The surface to be recognized here mixes acidic and polar side chains with a few greasy ones, mostly on loops. A binder has to cover the nonpolar patches while giving partners to the polar groups it takes away from water. The target is a DUF1320 domain-containing protein, and the binder is a 79-residue miniprotein.

Target sequence: MNIHYITLLNLSERPGLVELSQLVAQDGEMPVDANLLEVIINGGDVSSWLPDDVINANRAISRINESIADAEAEINGFLRQRGHRLPLVKVPRLLADWARIIVRYKLHRNRVSDEKSDPIVRDYKQVLGFLKLVADGKYSLGIDDALSVAGGVPQQTGPVRIFDMNTLRDFGR

Starting binder: MKITATLTNGDDTINVTVTEDIRVEEKESFYLYRFKFRRDGGPLLDYDLFVRKGSTSGMALVPDRNHGRKIYRATATIQ

Backbone model:
């Protein structure tokens, strides 16, 4: 059973096919028309397009799919380090957002890269920082009840101390 | 060699004329022209222009501050 955090269709909606075509462009190769990507992704008829353009578009789609797989594997590495049992039963919406950022970075890295203060690189580093906190148990995705037996049982000892306005109102002691 | 090209992306249009320091690479179905060009008020930056053989049509990769390089549609005359 495979659980995906992000799909090609999701990426085609945000950030969109125009941005995807720009991200997937490789040095020395003719860029792919975003309209052609849309036709192929939706299973449309490509017979009116130049054969070489269709070949290049399919190669671009393959690079996007590889980047999706790589992004999900990277996220799963941090989740396994934390002790999450995979595949997840419920996928937090945040993981889709993080996967989208990672895919953008991986596509960006697969070409002659910009230098300096690149927002794609900055966003990726921020996501990595959060994933490290998840792996260390310092940031919760809200799915901690899906953890395997790798974690210990919480210990409760001594009298229970209740701090609550309602409890204080009812307190007879 | 002289490149005269109109590059379009949505509402943005760049008119290019370049005569110096043009690198040319021949591919199976297109020519790749690499050159430096300065837009009004901007720095001199690296452009890639792809022109299909037997045609004036092509694509260009144009420097962009936020996206590295943007894809433009191109109509080009090479002299």
């Amino acid at each position: 059973m495979n659980i995906h955090y992000i799909t090609l269709l999701n990426l085609s909606e945000r950030p969109g096919l125009v941005e995807l075509s720009q991200l997937v462009a490789q040095d020395g190769e003719m860029p792919v028309d975003a309209n052609l990507l849309e036709v192929i992704i939706n299973g449309g008829d490509v017979s009116s397009w130049l054969p070489d353009d269709v070949i290049n578009a399919n190669r671009a789609i393959s690079r996007i799919n590889e980047s999706i797989a790589d992004a999900e594997a990277e996220i799963n590495g941090f989740l396994r380090q934390r002790g999450h049992r995979l595949p997840l039963v419920k996928v937090p919406r945040l993981l889709a957002d993080w996967a989208r950022i990672i895919v953008r970075y991986k596509l960006h890295r697969n070409r002659v890269s910009d230098e300096k203060s690149d927002p794609i690189v900055r966003d990726y580093k921020q996501v990595l920082g959060f994933l490290k906190l998840v792996a260390d148990g310092k940031y919760s995705l809200g799915i901690d009840d899906a953890l395997s037996v790798a974690g210990g049982v919480p210990q409760q000892t001594g009298p229970v101390r209740i701090f609550d306005m309602n409890t204080l109102r009812d307190f007879g002691r | 060699m002289k490149i005269t090209a109109t590059l379009t992306n949505g509402d943005d249009t760049i008119n290019v004329t370049v005569t110096e320091d043009i690198r040319v690479e021949e591919k199976e179905s297109f020519y790749l022209y690499r050159f430096k060009f300065r837009r009004d008020g901007g720095p001199l930056l690296d452009y890639d222009l792809f022109v299909r053989k037997g045609s004036t049509s092509g694509m260009a990769l144009v420097p962009d501050r936020n996206h590295g390089r943007k894809i433009y549609r191109a109509t080009a005359t090479i002299q």

All structures here are computed, and so is every verdict on whether a mutation helps, harms or leaves binding alone. Each mutant is built on and compared with the template, the best design so far.

The first mutant, T75I, leaves predicted affinity about the same. Neither threonine nor isoleucine at this strand position keeps in touch with the target, so the added hydrophobic surface has nothing to cover. The template stays.

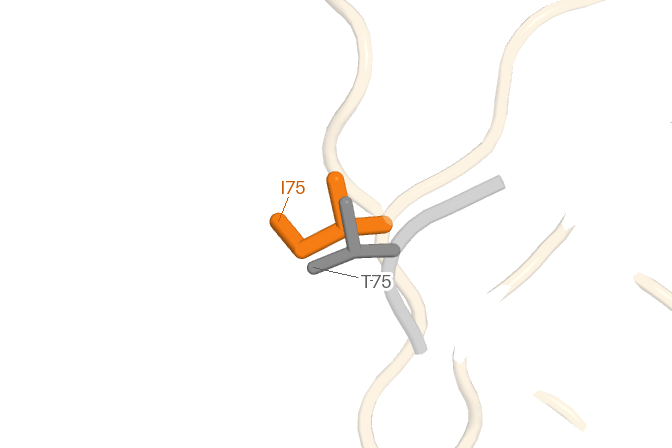
T75I, with no target residue near enough to draw; close-ups show the old side chain in gray, the new one in orange and target residues in blue. Here and below, any dashes link polar atoms that lie close in one sampled model; the text goes by what most predictions agree on, which may be fewer bonds.

S29G, F50K and I71M together are predicted to bind far worse, and the model cannot place the binder reliably. In the template, binder Ser29 only grazes target Asp52, but Phe50 lies against target Glu29, Met30 and Pro31, and Ile71 against target Ser21, Gln22 and Pro31. Putting a charge on that largely nonpolar patch is a plausible cause, though the mutations are not separated.

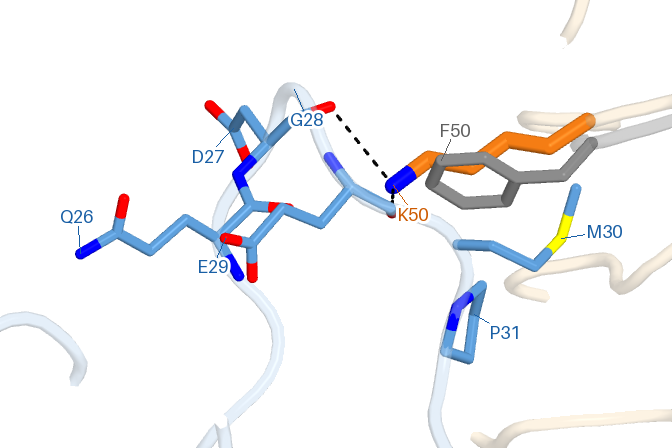
F50K with target residues Gln26 through Pro31.

H67Y makes no real difference to predicted binding. The binder's histidine has a backbone hydrogen bond to target Arg111, whereas the tyrosine merely brushes target Glu19 and Gln22. That bond appears dispensable, and the template is unchanged.

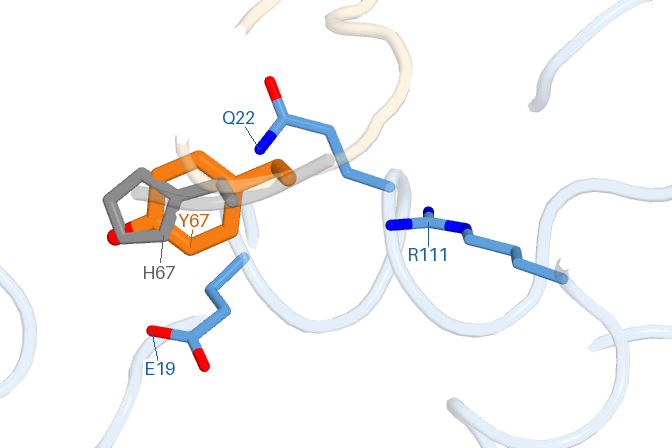
H67Y with target Glu19, Gln22 and Arg111.

With M59L, predicted affinity falls. Leucine touches target Met30 and Pro31 just as methionine does, but the salt bridge from binder Arg73 to target Asp33 disappears. The branched side chain may seat the binder differently, though the local contacts do not explain the loss.

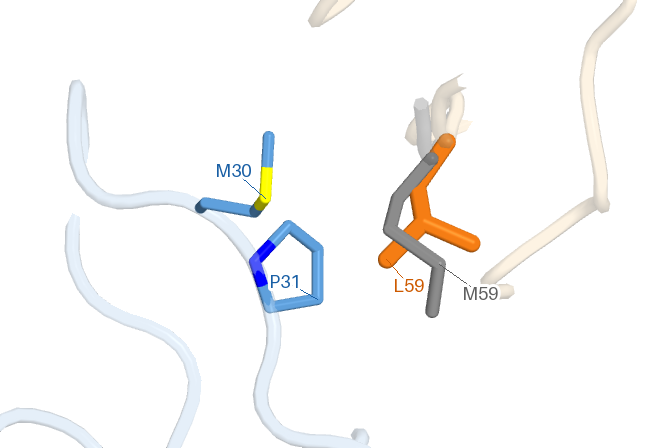
M59L with target Met30 and Pro31.

R52L is expected to be a much weaker binder, with no dependable docked structure. Binder Arg52 rests against target Met30 and Leu50 and forms a salt bridge with target Asp53. Leucine offers hydrocarbon but neither the reach nor the charge, suggesting that one or both matter.

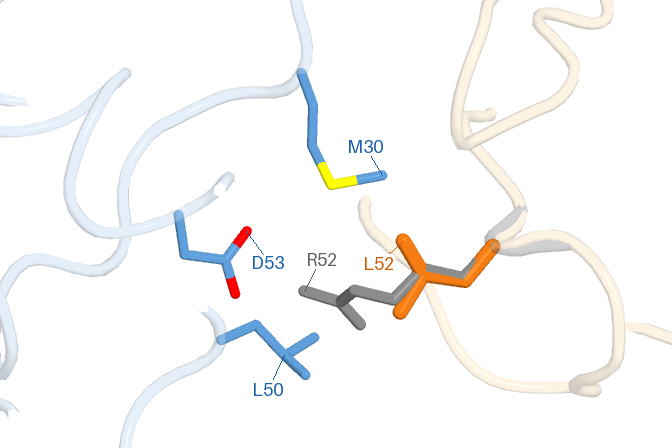
R52L laid onto the earlier design's pose, with target Met30, Leu50 and Asp53.

Combining F50R, R52K and G68E has a strongly negative predicted effect, and again the binder's placement is uncertain. The mutant gives up the ring beside target Pro31, shortens the cation that meets target Asp53, and adds an acid where glycine skims target Arg111. Any of these could be responsible.

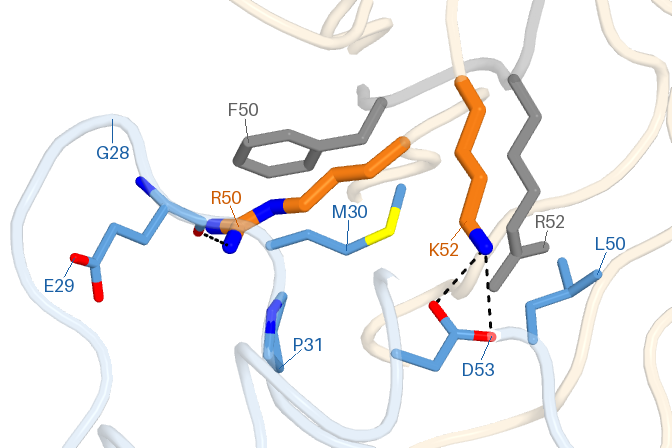
F50R and R52K with target Gly28 through Pro31, Leu50 and Asp53.

G68H is predicted to bind better. Where glycine hardly reaches the target, histidine settles against target His108, Asp118 and Ile120 and hydrogen-bonds to Asp118. A ring that is also a donor seems well matched to this mixed patch, even though binder His67 loses its bond to target Arg111. This mutant becomes the template.

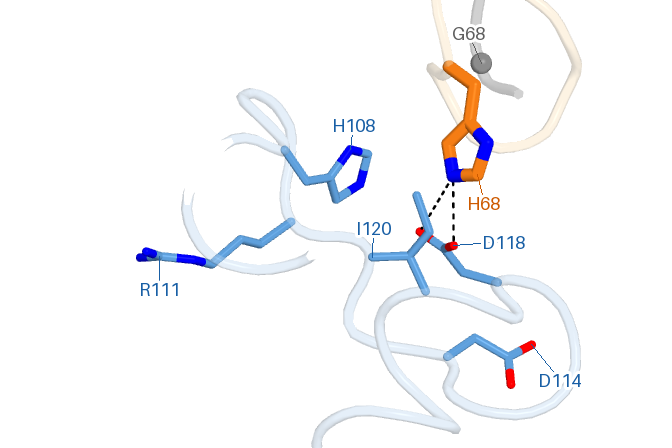
G68H with target His108, Arg111, Asp114, Asp118 and Ile120.

The mutant carrying F50V, H68E and K70V is far less likely to bind, by the model, which finds no convincing arrangement for it. Valine shrinks the cover over target Met30 and Pro31, glutamate could repel target Asp118, and the lysine that leans on target Gln22 is gone. Their shares of the damage are unknown.

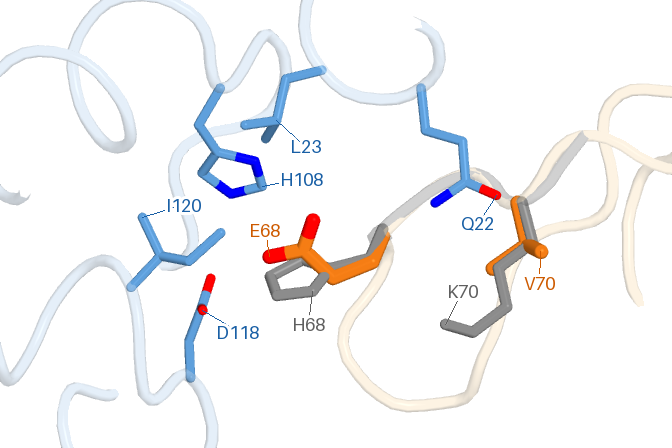
H68E and K70V laid onto the earlier design's pose, with target Gln22, Leu23, His108, Asp118 and Ile120.

I71T lowers predicted affinity. Binder Ile71 touches target Ser21, Gln22 and Pro31, and its backbone hydrogen-bonds to Gln22. Threonine keeps only the Pro31 contact, so it is probably too small or too polar to fill the space.

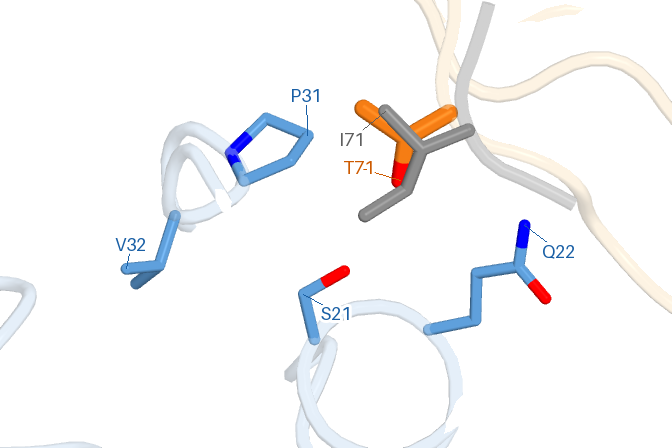
I71T with target Ser21, Gln22, Pro31 and Val32.

K70Q is also expected to be a weaker binder. The glutamine hydrogen-bonds to target Gln22, which the lysine simply rests against, but the backbone bond from binder Ile71 to that residue is lost. The new bond may come at the expense of a better one.

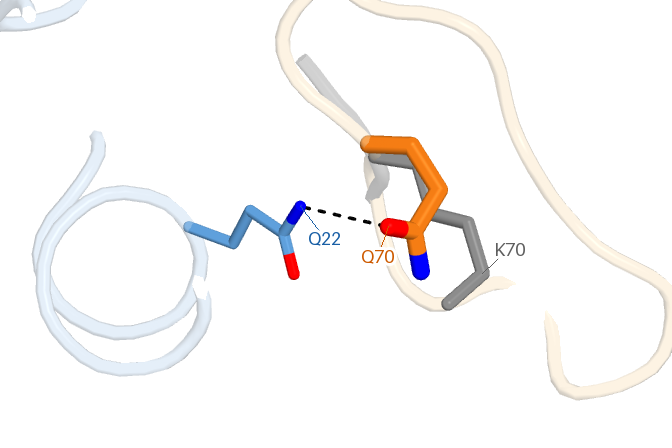
K70Q with target Gln22.

For L61Q, predicted affinity rises. Leucine touches target Ala25 and Pro31, while glutamine keeps the Pro31 contact and hydrogen-bonds to the backbone of target Gln26 and Glu29. Its amide likely satisfies loop backbone groups that leucine cannot. The template now carries G68H and L61Q.

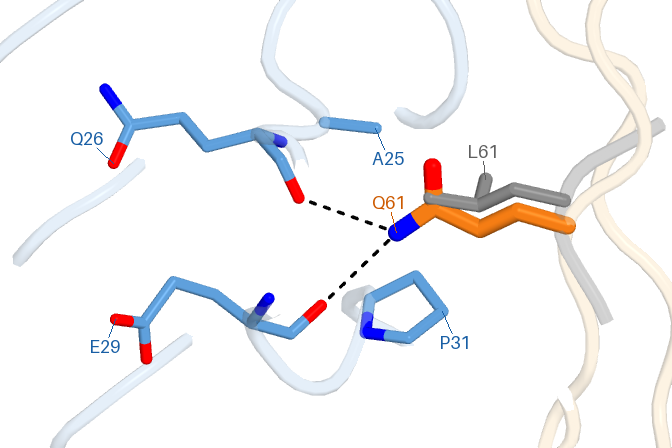
L61Q with target Ala25, Gln26, Glu29 and Pro31.

F30M, R65Y and R69Y together leave predicted binding essentially level. The new methionine touches target Met30 as phenylalanine does, and binder position 65 still has no lasting contact. Binder Tyr69, replacing a barely engaged arginine, meets target Ala25, Gln26 and Arg111 and bonds to the Asp27 backbone. Losses elsewhere, including the bond from binder Gln61 to target Glu29, may offset this, and the template stands.

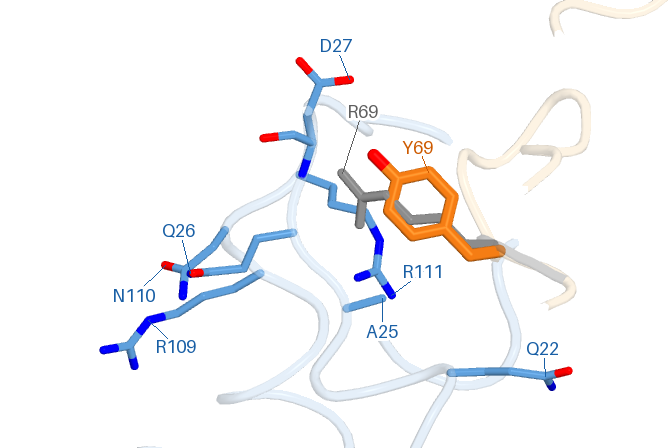
R69Y with target Gln22, Ala25, Gln26, Asp27, Arg109, Asn110 and Arg111.

The predicted effect of D48Y, F50M and I71Y is likewise neutral. Binder Tyr48 replaces an acid uncomfortably near target Asp27 and lies against that residue and Gly28, but binder Arg34 loses its salt bridge to Asp27. Binder Met50 covers target Gly28 through Met30 yet misses Pro31, while Tyr71 keeps target Gln22 and Pro31 and bonds to the Glu29 backbone. Gains and losses seem to cancel, and none of these mutations is kept.

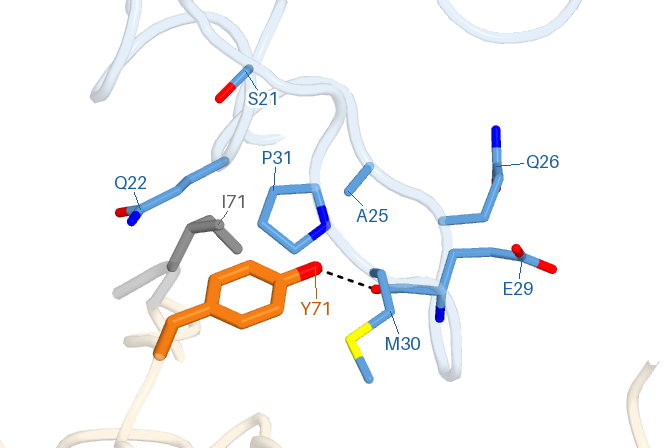
I71Y with target Ser21, Gln22, Ala25, Gln26, Glu29, Met30 and Pro31.

F50P is predicted to bind much worse. Phenylalanine spans target Gly28 through Pro31, but proline reaches only Met30, and binder Gln61 loses its bond to target Glu29. Proline is small and lacks a backbone NH, so it probably both uncovers the loop and disturbs its own strand.

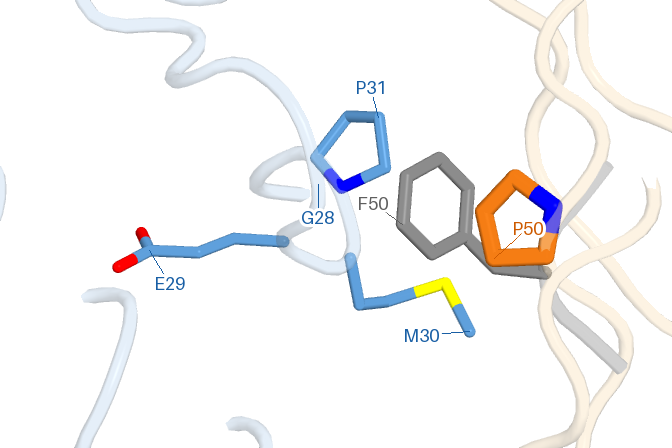
F50P with target Gly28, Glu29, Met30 and Pro31.

H67G, R69I and R73Y together are expected to give a stronger binder. Binder position 67 stays marginal, while Ile69 gains contact with target Ala25 and Arg109. Binder Tyr73 trades the salt bridge with target Asp33 for close contact and a hydrogen bond there, plus a bond to target Asn35. Binder Asn66 also gains a bond to target Ser117, perhaps helped by the flexible glycine next to it. The credit belongs to the set, which enters the template.

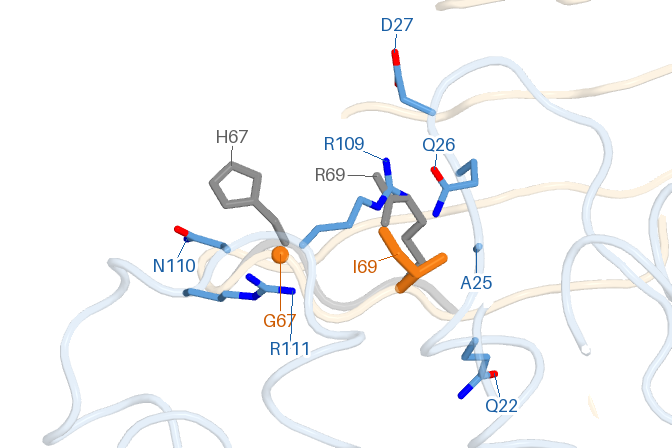
R69I and H67G with target Gln22, Ala25, Gln26, Asp27, Arg109, Asn110 and Arg111.

This template is the best design overall. It carries L61Q, H67G, G68H, R69I and R73Y, has a confidently modelled interface, and is predicted to bind far better than the starting binder.

Final binder: MKITATLTNGDDTINVTVTEDIRVEEKESFYLYRFKFRRDGGPLLDYDLFVRKGSTSGMAQVPDRNGHIKIYYATATIQ

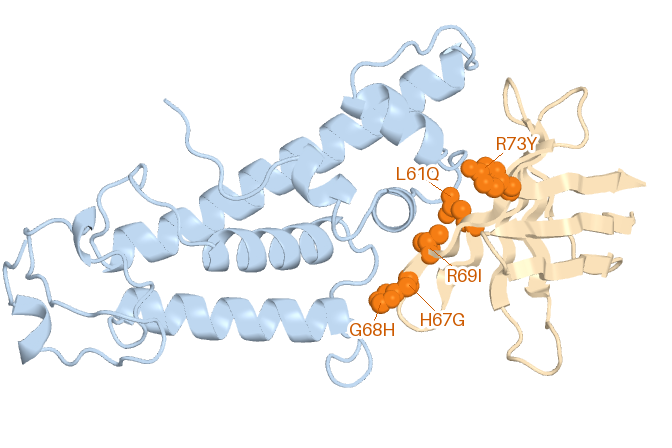
The final complex, with the target in pale blue, the binder in pale orange and side chains that differ from the start as orange spheres.

The predictions favor a binder that covers the target's Gly28 to Pro31 loop with large nonpolar side chains: phenylalanine at binder position 50, methionine at 59, and a bulky residue such as isoleucine at 71, which also reaches target Gln22. Around that core they favor polar groups with specific partners: binder Arg52 for target Asp53, Gln61 for the loop backbone, and His68 for target Asp118. Binder Gly67, Ile69 and Tyr73 are favored as a group.

The changes to avoid are proline at binder position 50, leucine at 52 or 59, glutamine in place of Lys70, and threonine at 71. A charge or valine at 50 and an acid at 68 are suspect too, though they appear only alongside other mutations. Added hydrophobic bulk out of the target's reach, as at 75, brings no predicted gain.